# Mutating an antibody Fv against a cupin type-2 domain-containing protein

The target is a cupin type-2 domain-containing protein, or possibly one domain of it.

Target sequence: MPALDPTAVPETRGSGYPEPFRSRMGDRLKRRLGEACGLTKFGVNLVTLGSGGQSALRHWHSLEDEFVYVLAGEVVLVSDAGEQTLGAGTCAGYPAGRRDAHHFVNRGTVPAVYLEIGNRIDGDNAFYPDDDLMWCDGGDGAYGAHKDGRRYSD

Starting Fv, with heavy and light chains each numbered sequentially: VH: QVQLVQSGSEVKKPGASVKVSCKASGYTFTKYYLSWVRQAPGQGLEWMGWIEPVIGITKYGNNLQGRVTVTTDTSTATAYMEVRSLTSDDTAVYYCARLVSTLDDTGLDVWGQGTLVTVSS VL: DVVMTQSPLSLPVTLGQPASISCRSSQSLVNSEGDTFLNWFQQRPGQSPRRLIYKASNRASGVPDRFSGSGSGTTFTLKISRVEAEDVGIYYCMQDKKTPLTFGQGTKVEIK

Backbone model:
Amino acid sequence: MPALDPTAVPETRGSGYPEPFRSRMGDRLKRRLGEACGLTKFGVNLVTLGSGGQSALRHWHSLEDEFVYVLAGEVVLVSDAGEQTLGAGTCAGYPAGRRDAHHFVNRGTVPAVYLEIGNRIDGDNAFYPDDDLMWCDGGDGAYGAHKDGRRYSD
Amino acid sequence: QVQLVQSGSEVKKPGASVKVSCKASGYTFTKYYLSWVRQAPGQGLEWMGWIEPVIGITKYGNNLQGRVTVTTDTSTATAYMEVRSLTSDDTAVYYCARLVSTLDDTGLDVWGQGTLVTVSS
Amino acid sequence: DVVMTQSPLSLPVTLGQPASISCRSSQSLVNSEGDTFLNWFQQRPGQSPRRLIYKASNRASGVPDRFSGSGSGTTFTLKISRVEAEDVGIYYCMQDKKTPLTFGQGTKVEIK
Repeated sequence: MPALDPTAVPETRGSGYPEPFRSRMGDRLKRRLGEACGLTKFGVNLVTLGSGGQSALRHWHSLEDEFVYVLAGEVVLVSDAGEQTLGAGTCAGYPAGRRDAHHFVNRGTVPAVYLEIGNRIDGDNAFYPDDDLMWCDGGDGAYGAHKDGRRYSD
Repeated sequence: QVQLVQSGSEVKKPGASVKVSCKASGYTFTKYYLSWVRQAPGQGLEWMGWIEPVIGITKYGNNLQGRVTVTTDTSTATAYMEVRSLTSDDTAVYYCARLVSTLDDTGLDVWGQGTLVTVSS
Repeated sequence: DVVMTQSPLSLPVTLGQPASISCRSSQSLVNSEGDTFLNWFQQRPGQSPRRLIYKASNRASGVPDRFSGSGSGTTFTLKISRVEAEDVGIYYCMQDKKTPLTFGQGTKVEIK
């Protein structure tokens, strides 16, 4: 199998969140390396997080593990325990079911780049302690809803 | 000690290109972005762009019209800046500077000695 | 682009007296965490710029305590409490909140 050149994999901007959450992500670009290699059992993404950007809303997963390795720049890991600075060459992991909600924020001037890896498990859900958001099954795919069940209009 | 040592001065004709080197020592080259800043004679400072040395992420200043390319060689801890299609308006001292971007510290904390590029017919 | 405006552009000073340089930005330099992305540099004659102040008020390592920075939002000040002969040069403010990074025009400090 030929090696993959990551720069040949298209960058995608935006997120799957409904508004108002989508715009809160800020400057975040993803290259879906795992998909480009044909992987189906886990995701591998190269993420460029610009100044003020966020990886996600602060969250935890019921069934999926998450792992991040920082390649360039610096991010702040925000978790239930507080904040930690992660520079190039450092990593963090969050096993499925651990209710320690987390995300990464770039509070610096320069872009940060990290590799994010997570498995793909049917029936997984994400939970957001800080935000009025949950994921519901619409039969046609998941949709975002208020925690009372009322669907966001995206 | 953290040092950035640049290549020597150059004299060029209009339309030529110039490539300036910046050798880093005393720190982990791959941990920091590196910026280039120029200063025309008797003028202020103009940010030209930056590079992340491993992945090669670049950003350039708006006024450079696509004529500038910044690169690195991590095996030698050296950055390069090339300006193409030189005009007399490109006569300046060109500086490399280390860019710090941490929770506690930001900015251009260490500067090279500068490289004078003179463009004359 | 964020425009940085310094005043004065020329500052004749007397040895041992205080000096003050102003810098104004066209946009707020404060992020959501309250950090301020404003730097001050000194360029002595014939030398490279040297960082004096980062994050508006933090003195860089090795910078004498007669230099201090203040301000927030869009208005900033560099002060020299007692000017010394070695303080002659050009002083620049720079913002590093948004690309492109932008500098003020410079303030030339000279002994009267």

All structures and outcomes here were computed, and none has been confirmed by experiment.

## Trial 1: Heavy 33 and 102

Two heavy mutations came together, Y to H at position 33 and T to P at position 102. Y33 had packed against target V110 and P111 and hydrogen-bonded to the P111 backbone, while T102 lay against target E74.

The variant was far inferior to the parent sequence by the score, and had no reliable pose. Histidine may have fallen short of tyrosine's reach, or proline may have distorted CDR-H3.

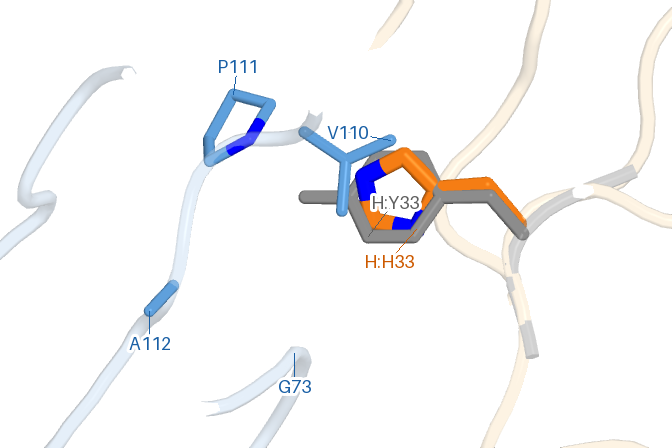
Heavy Y to H at position 33, overlaid on the parent pose near target V110 and P111, with the old side chain gray, the new one orange and target residues blue. Only one of the repeated predictions is pictured each time, with dashes for its possible hydrogen bonds; the description keeps to bonds found in a majority of the models.

## Trial 2: Light 37

The light mutation was F to E at position 37, where the ring had only grazed target R107 and T109.

The modelled interaction got much weaker, and the Fv could not be placed confidently. Such light contact hardly explains this; the ring may have supported the surrounding antibody loops.

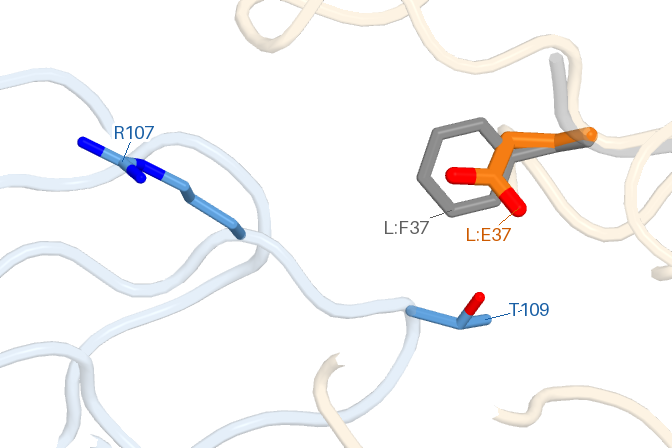
Light F to E at position 37, overlaid on the parent pose beside target R107 and T109.

## Trial 3: Light 96 and 101

CDR-L3 received D to F at position 96 and L to D at position 101. The D96 backbone had hydrogen-bonded to target T109, which L101 merely brushed.

By the score, the pair was greatly inferior. No dependable pose emerged, and either reversal of polarity could have unsettled the loop.

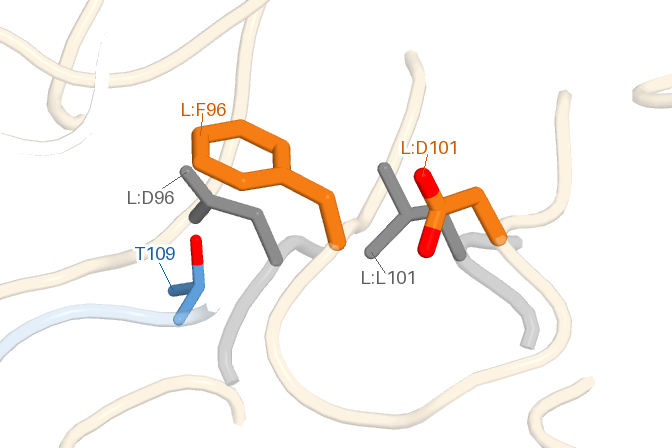
Light D to F at position 96 and L to D at position 101, with target T109.

## Trial 4: Heavy 33 and light 96

Heavy Y to W at position 33 accompanied light D to P at position 96. Y33 had gripped target V110 and P111, and D96 had made a backbone hydrogen bond to target T109.

The modelled interaction weakened sharply, leaving the pose uncertain. Tryptophan lacks tyrosine's hydroxyl and proline restricts the backbone, so both bonds were plausibly at risk.

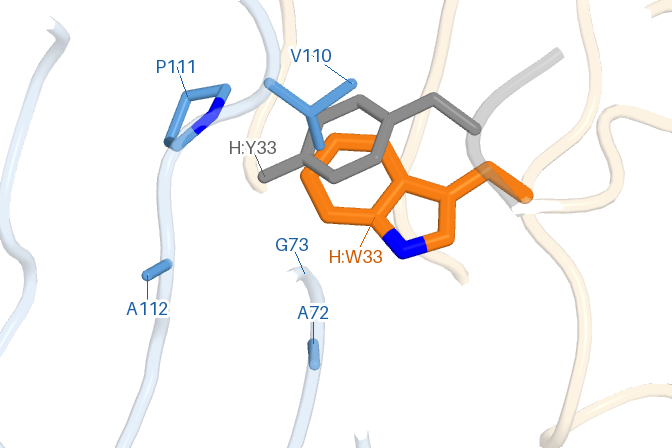
Heavy Y to W at position 33, near target A72, V110 and P111.

## Trial 5: Heavy 52 and light 97

This trial combined heavy E to F at position 52 with light K to L at position 97. E52 had rested on target A72, and K97 had scarcely reached target S51.

The result was far inferior by the score, with no trustworthy pose. Both mutations replaced a charge with a hydrophobic group, and their effects could not be separated.

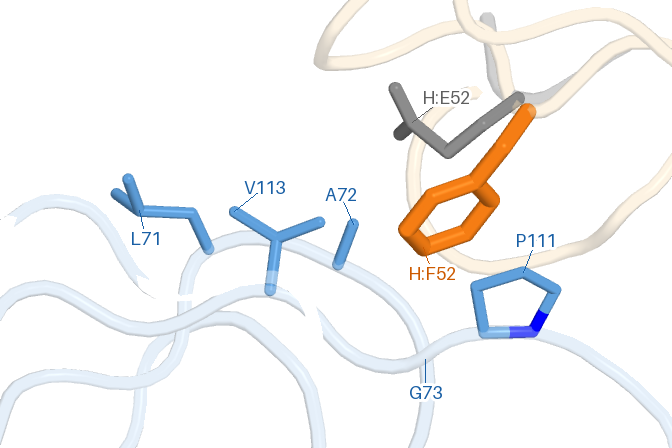
Heavy E to F at position 52, overlaid on the parent pose near target L71, A72 and V113.

## Trial 6: Heavy 101

The heavy mutation was S to Y at position 101. The serine had hydrogen-bonded to the backbone of target T109 and packed against target V110.

A much weaker modelled interaction followed, without a settled pose. A site so near the target backbone probably had room for a small hydroxyl side chain but not for a ring.

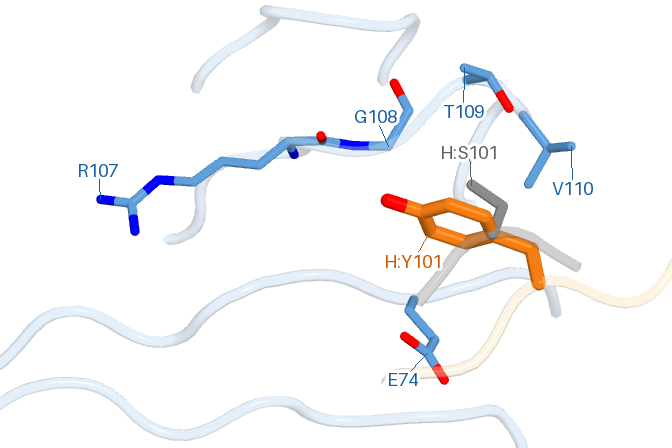
Heavy S to Y at position 101, with target E74 and R107 through V110.

## Trial 7: Heavy 33 and light 101

Heavy Y to D at position 33 was paired with light L to Y at position 101. Y33 had covered target V110 and P111, while L101 had only skimmed target T109.

This variant proved far inferior by the score and lacked a reliable pose. A short, charged aspartate seemed ill suited to valine and proline, although the bulkier light residue may also have hurt.

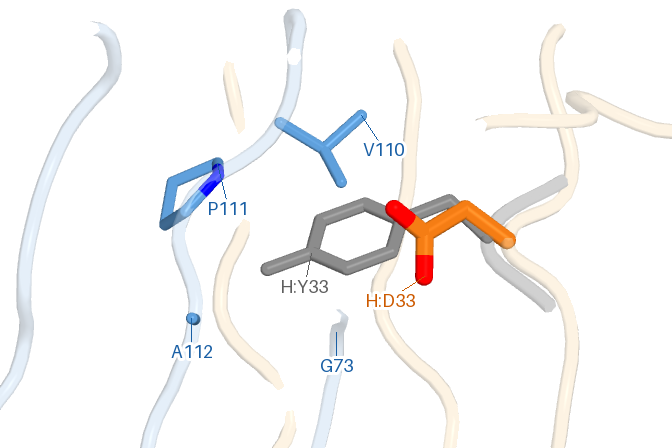
Heavy Y to D at position 33, overlaid on the parent pose near target V110 and P111.

## Trial 8: Heavy 33

Heavy Y to W at position 33 was now made alone, replacing the residue that packed on target V110 and P111 and bonded to the P111 backbone.

The modelled interaction got weaker, and the pose was again uncertain. An aromatic ring was evidently not enough, suggesting that tyrosine's shape or hydroxyl mattered. The larger loss in trial 4 implied that light P96 had added harm there.

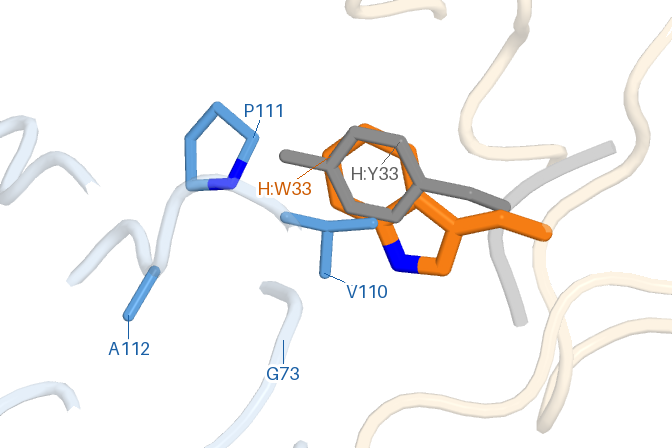
Heavy Y to W at position 33, beside target G73, V110 and P111.

## Trial 9: Heavy 52

The heavy mutation was E to L at position 52, whose glutamate had leaned on target A72.

By the score it was far inferior, and no convincing pose was found. The lone contact with alanine did not explain this. Since phenylalanine had also been part of a large loss, glutamate's polarity may have helped organize the binding loops.

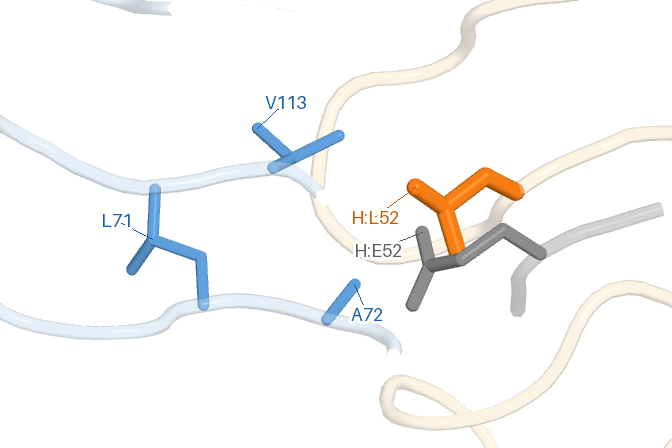
Heavy E to L at position 52, near target L71, A72 and V113.

## Trial 10: Heavy 55 and light 37

Heavy I to F at position 55 came with light F to G at position 37. I55 had packed against target L71 and V113, and F37 had lightly touched target R107 and T109.

The modelled interaction became far weaker, with no secure placement. Crowding at heavy 55 or a cavity at light 37 could have been responsible.

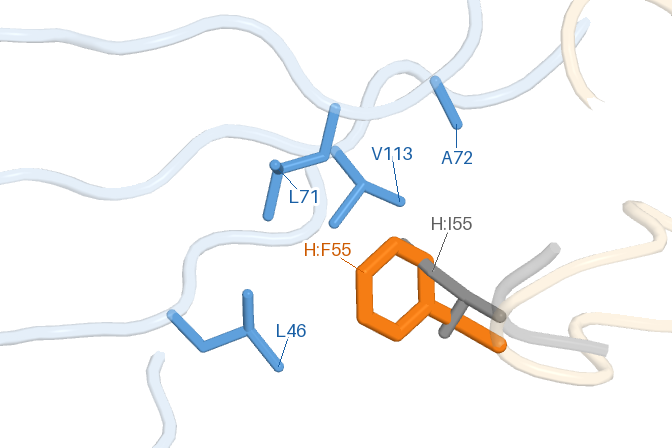
Heavy I to F at position 55, with target L46, L71, A72 and V113.

## Trial 11: Heavy 33 and light 96

The mutations were heavy Y to E at position 33 and light D to E at position 96. Y33 had bonded to the target P111 backbone, and D96 to target T109.

The pair was greatly inferior by the score and yielded no reliable pose. Placing a charge against nonpolar target V110 and P111 was a likely cause, though lengthening the light residue was never tested alone.

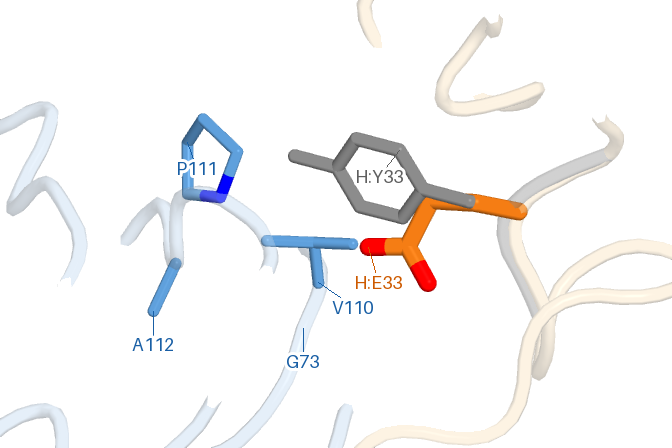
Heavy Y to E at position 33, overlaid on the parent pose beside target V110 and P111.

## Trial 12: Heavy 103 and light 33

Heavy L to R at position 103 was combined with light E to D at position 33. L103 had packed on target V76 and hydrogen-bonded through its backbone to target E74. Light E33 had formed a salt bridge with target R107 but sat near the like charge of target E83.

The modelled interaction got much stronger, and this variant became the parent sequence. R103 kept leucine's contacts, reached target T85 and formed a salt bridge with target E83. D33 still packed on target R107, without the salt bridge, and no longer lay close to E83. Both mutations plausibly suited that acidic spot, one adding attraction and the other easing repulsion.

Elsewhere, heavy T106 and light F37 settled against target T109 as heavy W50 left it. Heavy I55 shifted from target L71 to A72, and heavy I57 lost target V113.

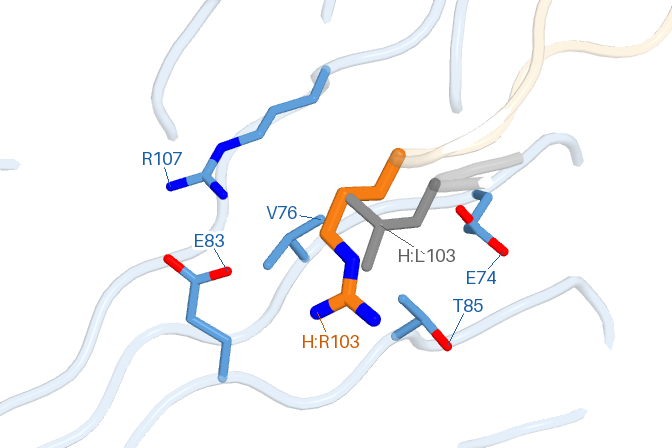
Heavy L to R at position 103, with target E74, V76, E83, T85 and R107.

## Trial 13: Heavy 55 and 102

The heavy chain received I to L at position 55 and T to G at position 102. I55 had been packing on target A72 and V113, and T102 on target E74.

The variant was superior by the score, so both mutations entered the parent sequence. L55 kept the same partners, while G102 only grazed target E74, R107 and G108. Heavy W50 regained target T109, and the light D96 backbone bonded to it. Heavy T106 lost its packing there, and light F37 moved to target G108. Glycine's flexibility or leucine's shape may have let the Fv seat better.

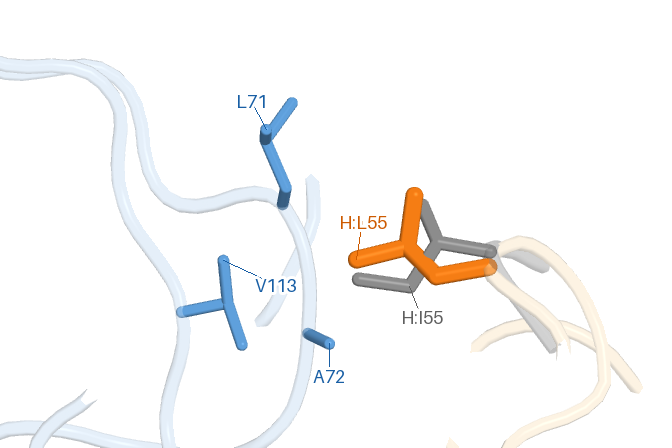
Heavy I to L at position 55, beside target L71, A72 and V113.

## Trial 14: Light 37 and 97

The light mutations were F to M at position 37 and K to T at position 97. F37 had rested on target G108, and K97 had been marginally touching target S51.

The modelled interaction was considerably weaker than that of the parent sequence. M37 only brushed target T109, T97 made no consistent contact, and heavy R103 lost target T85. A flat ring may fit against glycine better than methionine does, though the lysine's removal could also have mattered.

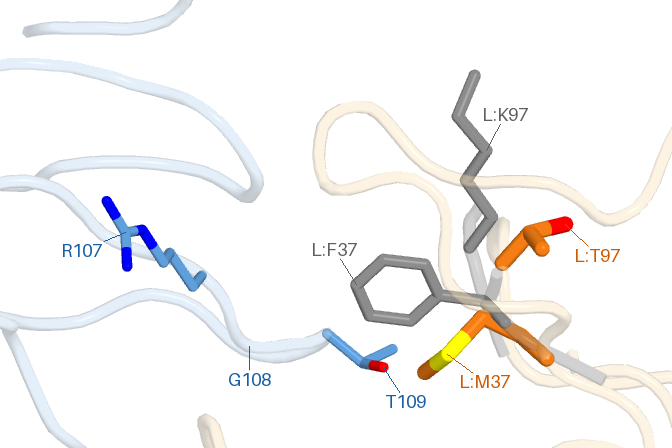
Light F to M at position 37 and K to T at position 97, with target R107, G108 and T109.

## Trial 15: Heavy 99 and 102

CDR-H3 received L to R at position 99 and G to S at position 102. L99 had packed on target V110, while G102 had faint contact with target E74, R107 and G108.

The score placed this variant far below the parent sequence, and its pose was unreliable. Arginine against valine was the likelier problem, since earlier designs had accommodated threonine at heavy 102.

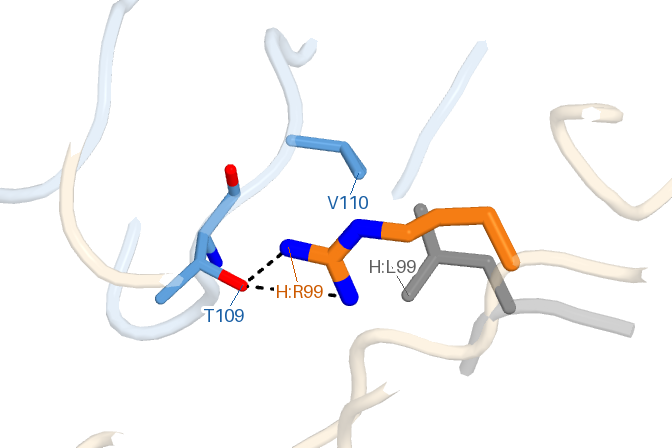
Heavy L to R at position 99, near target T109 and V110.

## Trial 16: Heavy 55 and light 101

Heavy L to I at position 55, a reversion, joined light L to Q at position 101. L55 had packed on target A72 and V113, and L101 had just reached target T109.

The modelled interaction got far weaker. I55 traded target A72 for L71, and Q101 had no steady contact. Heavy W50 lost target T109 as light F37 gained it, and heavy S101 lost its packing on target V110. Heavy R103 left target T85 and neared the like charge of target R107. These scattered shifts suggested a reseated Fv, but neither mutation could be singled out.

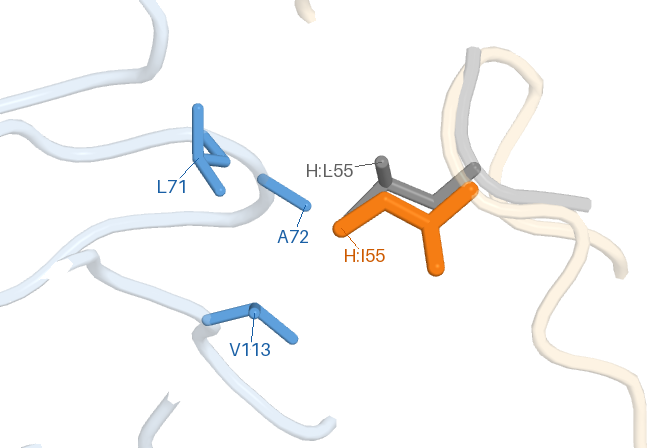
Heavy L to I at position 55, with target L71, A72 and V113.

## Trial 17: Heavy 106

The heavy mutation was T to N at position 106, where threonine had been only just in reach of target T109.

The variant was superior by the score and was kept. N106 hydrogen-bonded to both the backbone and side chain of target T109, and light K55 gained a bond to the target R107 backbone. Asparagine's longer reach and its amide, which can both donate and accept, probably suited this polar loop.

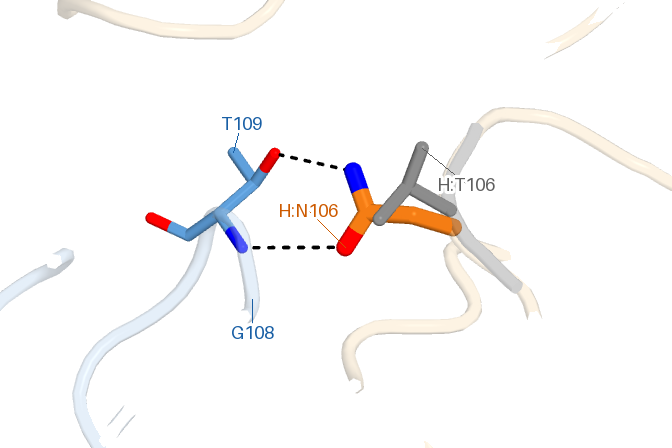
Heavy T to N at position 106, beside target G108 and T109.

## What the target wants from a binder

The best design came from trial 17, with a confidently predicted interface that was far superior to the start by the score. It carried heavy L55, G102, R103 and N106, and light D33.

Final sequence: VH: QVQLVQSGSEVKKPGASVKVSCKASGYTFTKYYLSWVRQAPGQGLEWMGWIEPVLGITKYGNNLQGRVTVTTDTSTATAYMEVRSLTSDDTAVYYCARLVSGRDDNGLDVWGQGTLVTVSS VL: DVVMTQSPLSLPVTLGQPASISCRSSQSLVNSDGDTFLNWFQQRPGQSPRRLIYKASNRASGVPDRFSGSGSGTTFTLKISRVEAEDVGIYYCMQDKKTPLTFGQGTKVEIK

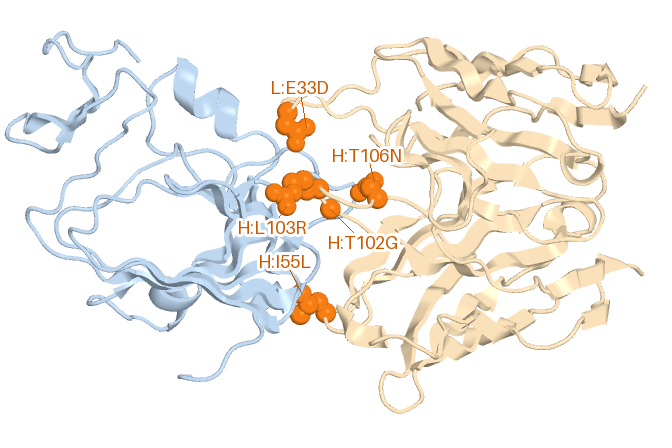
The final complex, with the target pale blue, the binder pale orange and the mutated side chains as orange spheres.

The predictions favor a close grip on the target loop from R107 to P111. Its nonpolar V110 and P111 suit aromatic and aliphatic cover from heavy Y33, W50 and L99, with tyrosine also bonding to the backbone. Target T109 suits compact polar partners: heavy S101, heavy N106 and the backbone of light D96. Light F37 supplies a ring against target G108.

On the neighboring strands, the predictions favor a long, positive side chain at heavy 103, lying over target V76 and T85 and pairing with E83. It arrived together with a short acid at light 33, which formed a salt bridge with target R107 in the final model. Leucine at heavy 55, against target V113, and glycine at heavy 102 were likewise favored as a pair.

The clearest things to avoid are tryptophan at heavy 33, a bulky ring at heavy 101, leucine in place of heavy E52 and an acid at light 37. Charges facing target V110 and replacements of light D96 or L101 also fared poorly, though only alongside other mutations. Even residues with little target contact can matter to the modelled interaction.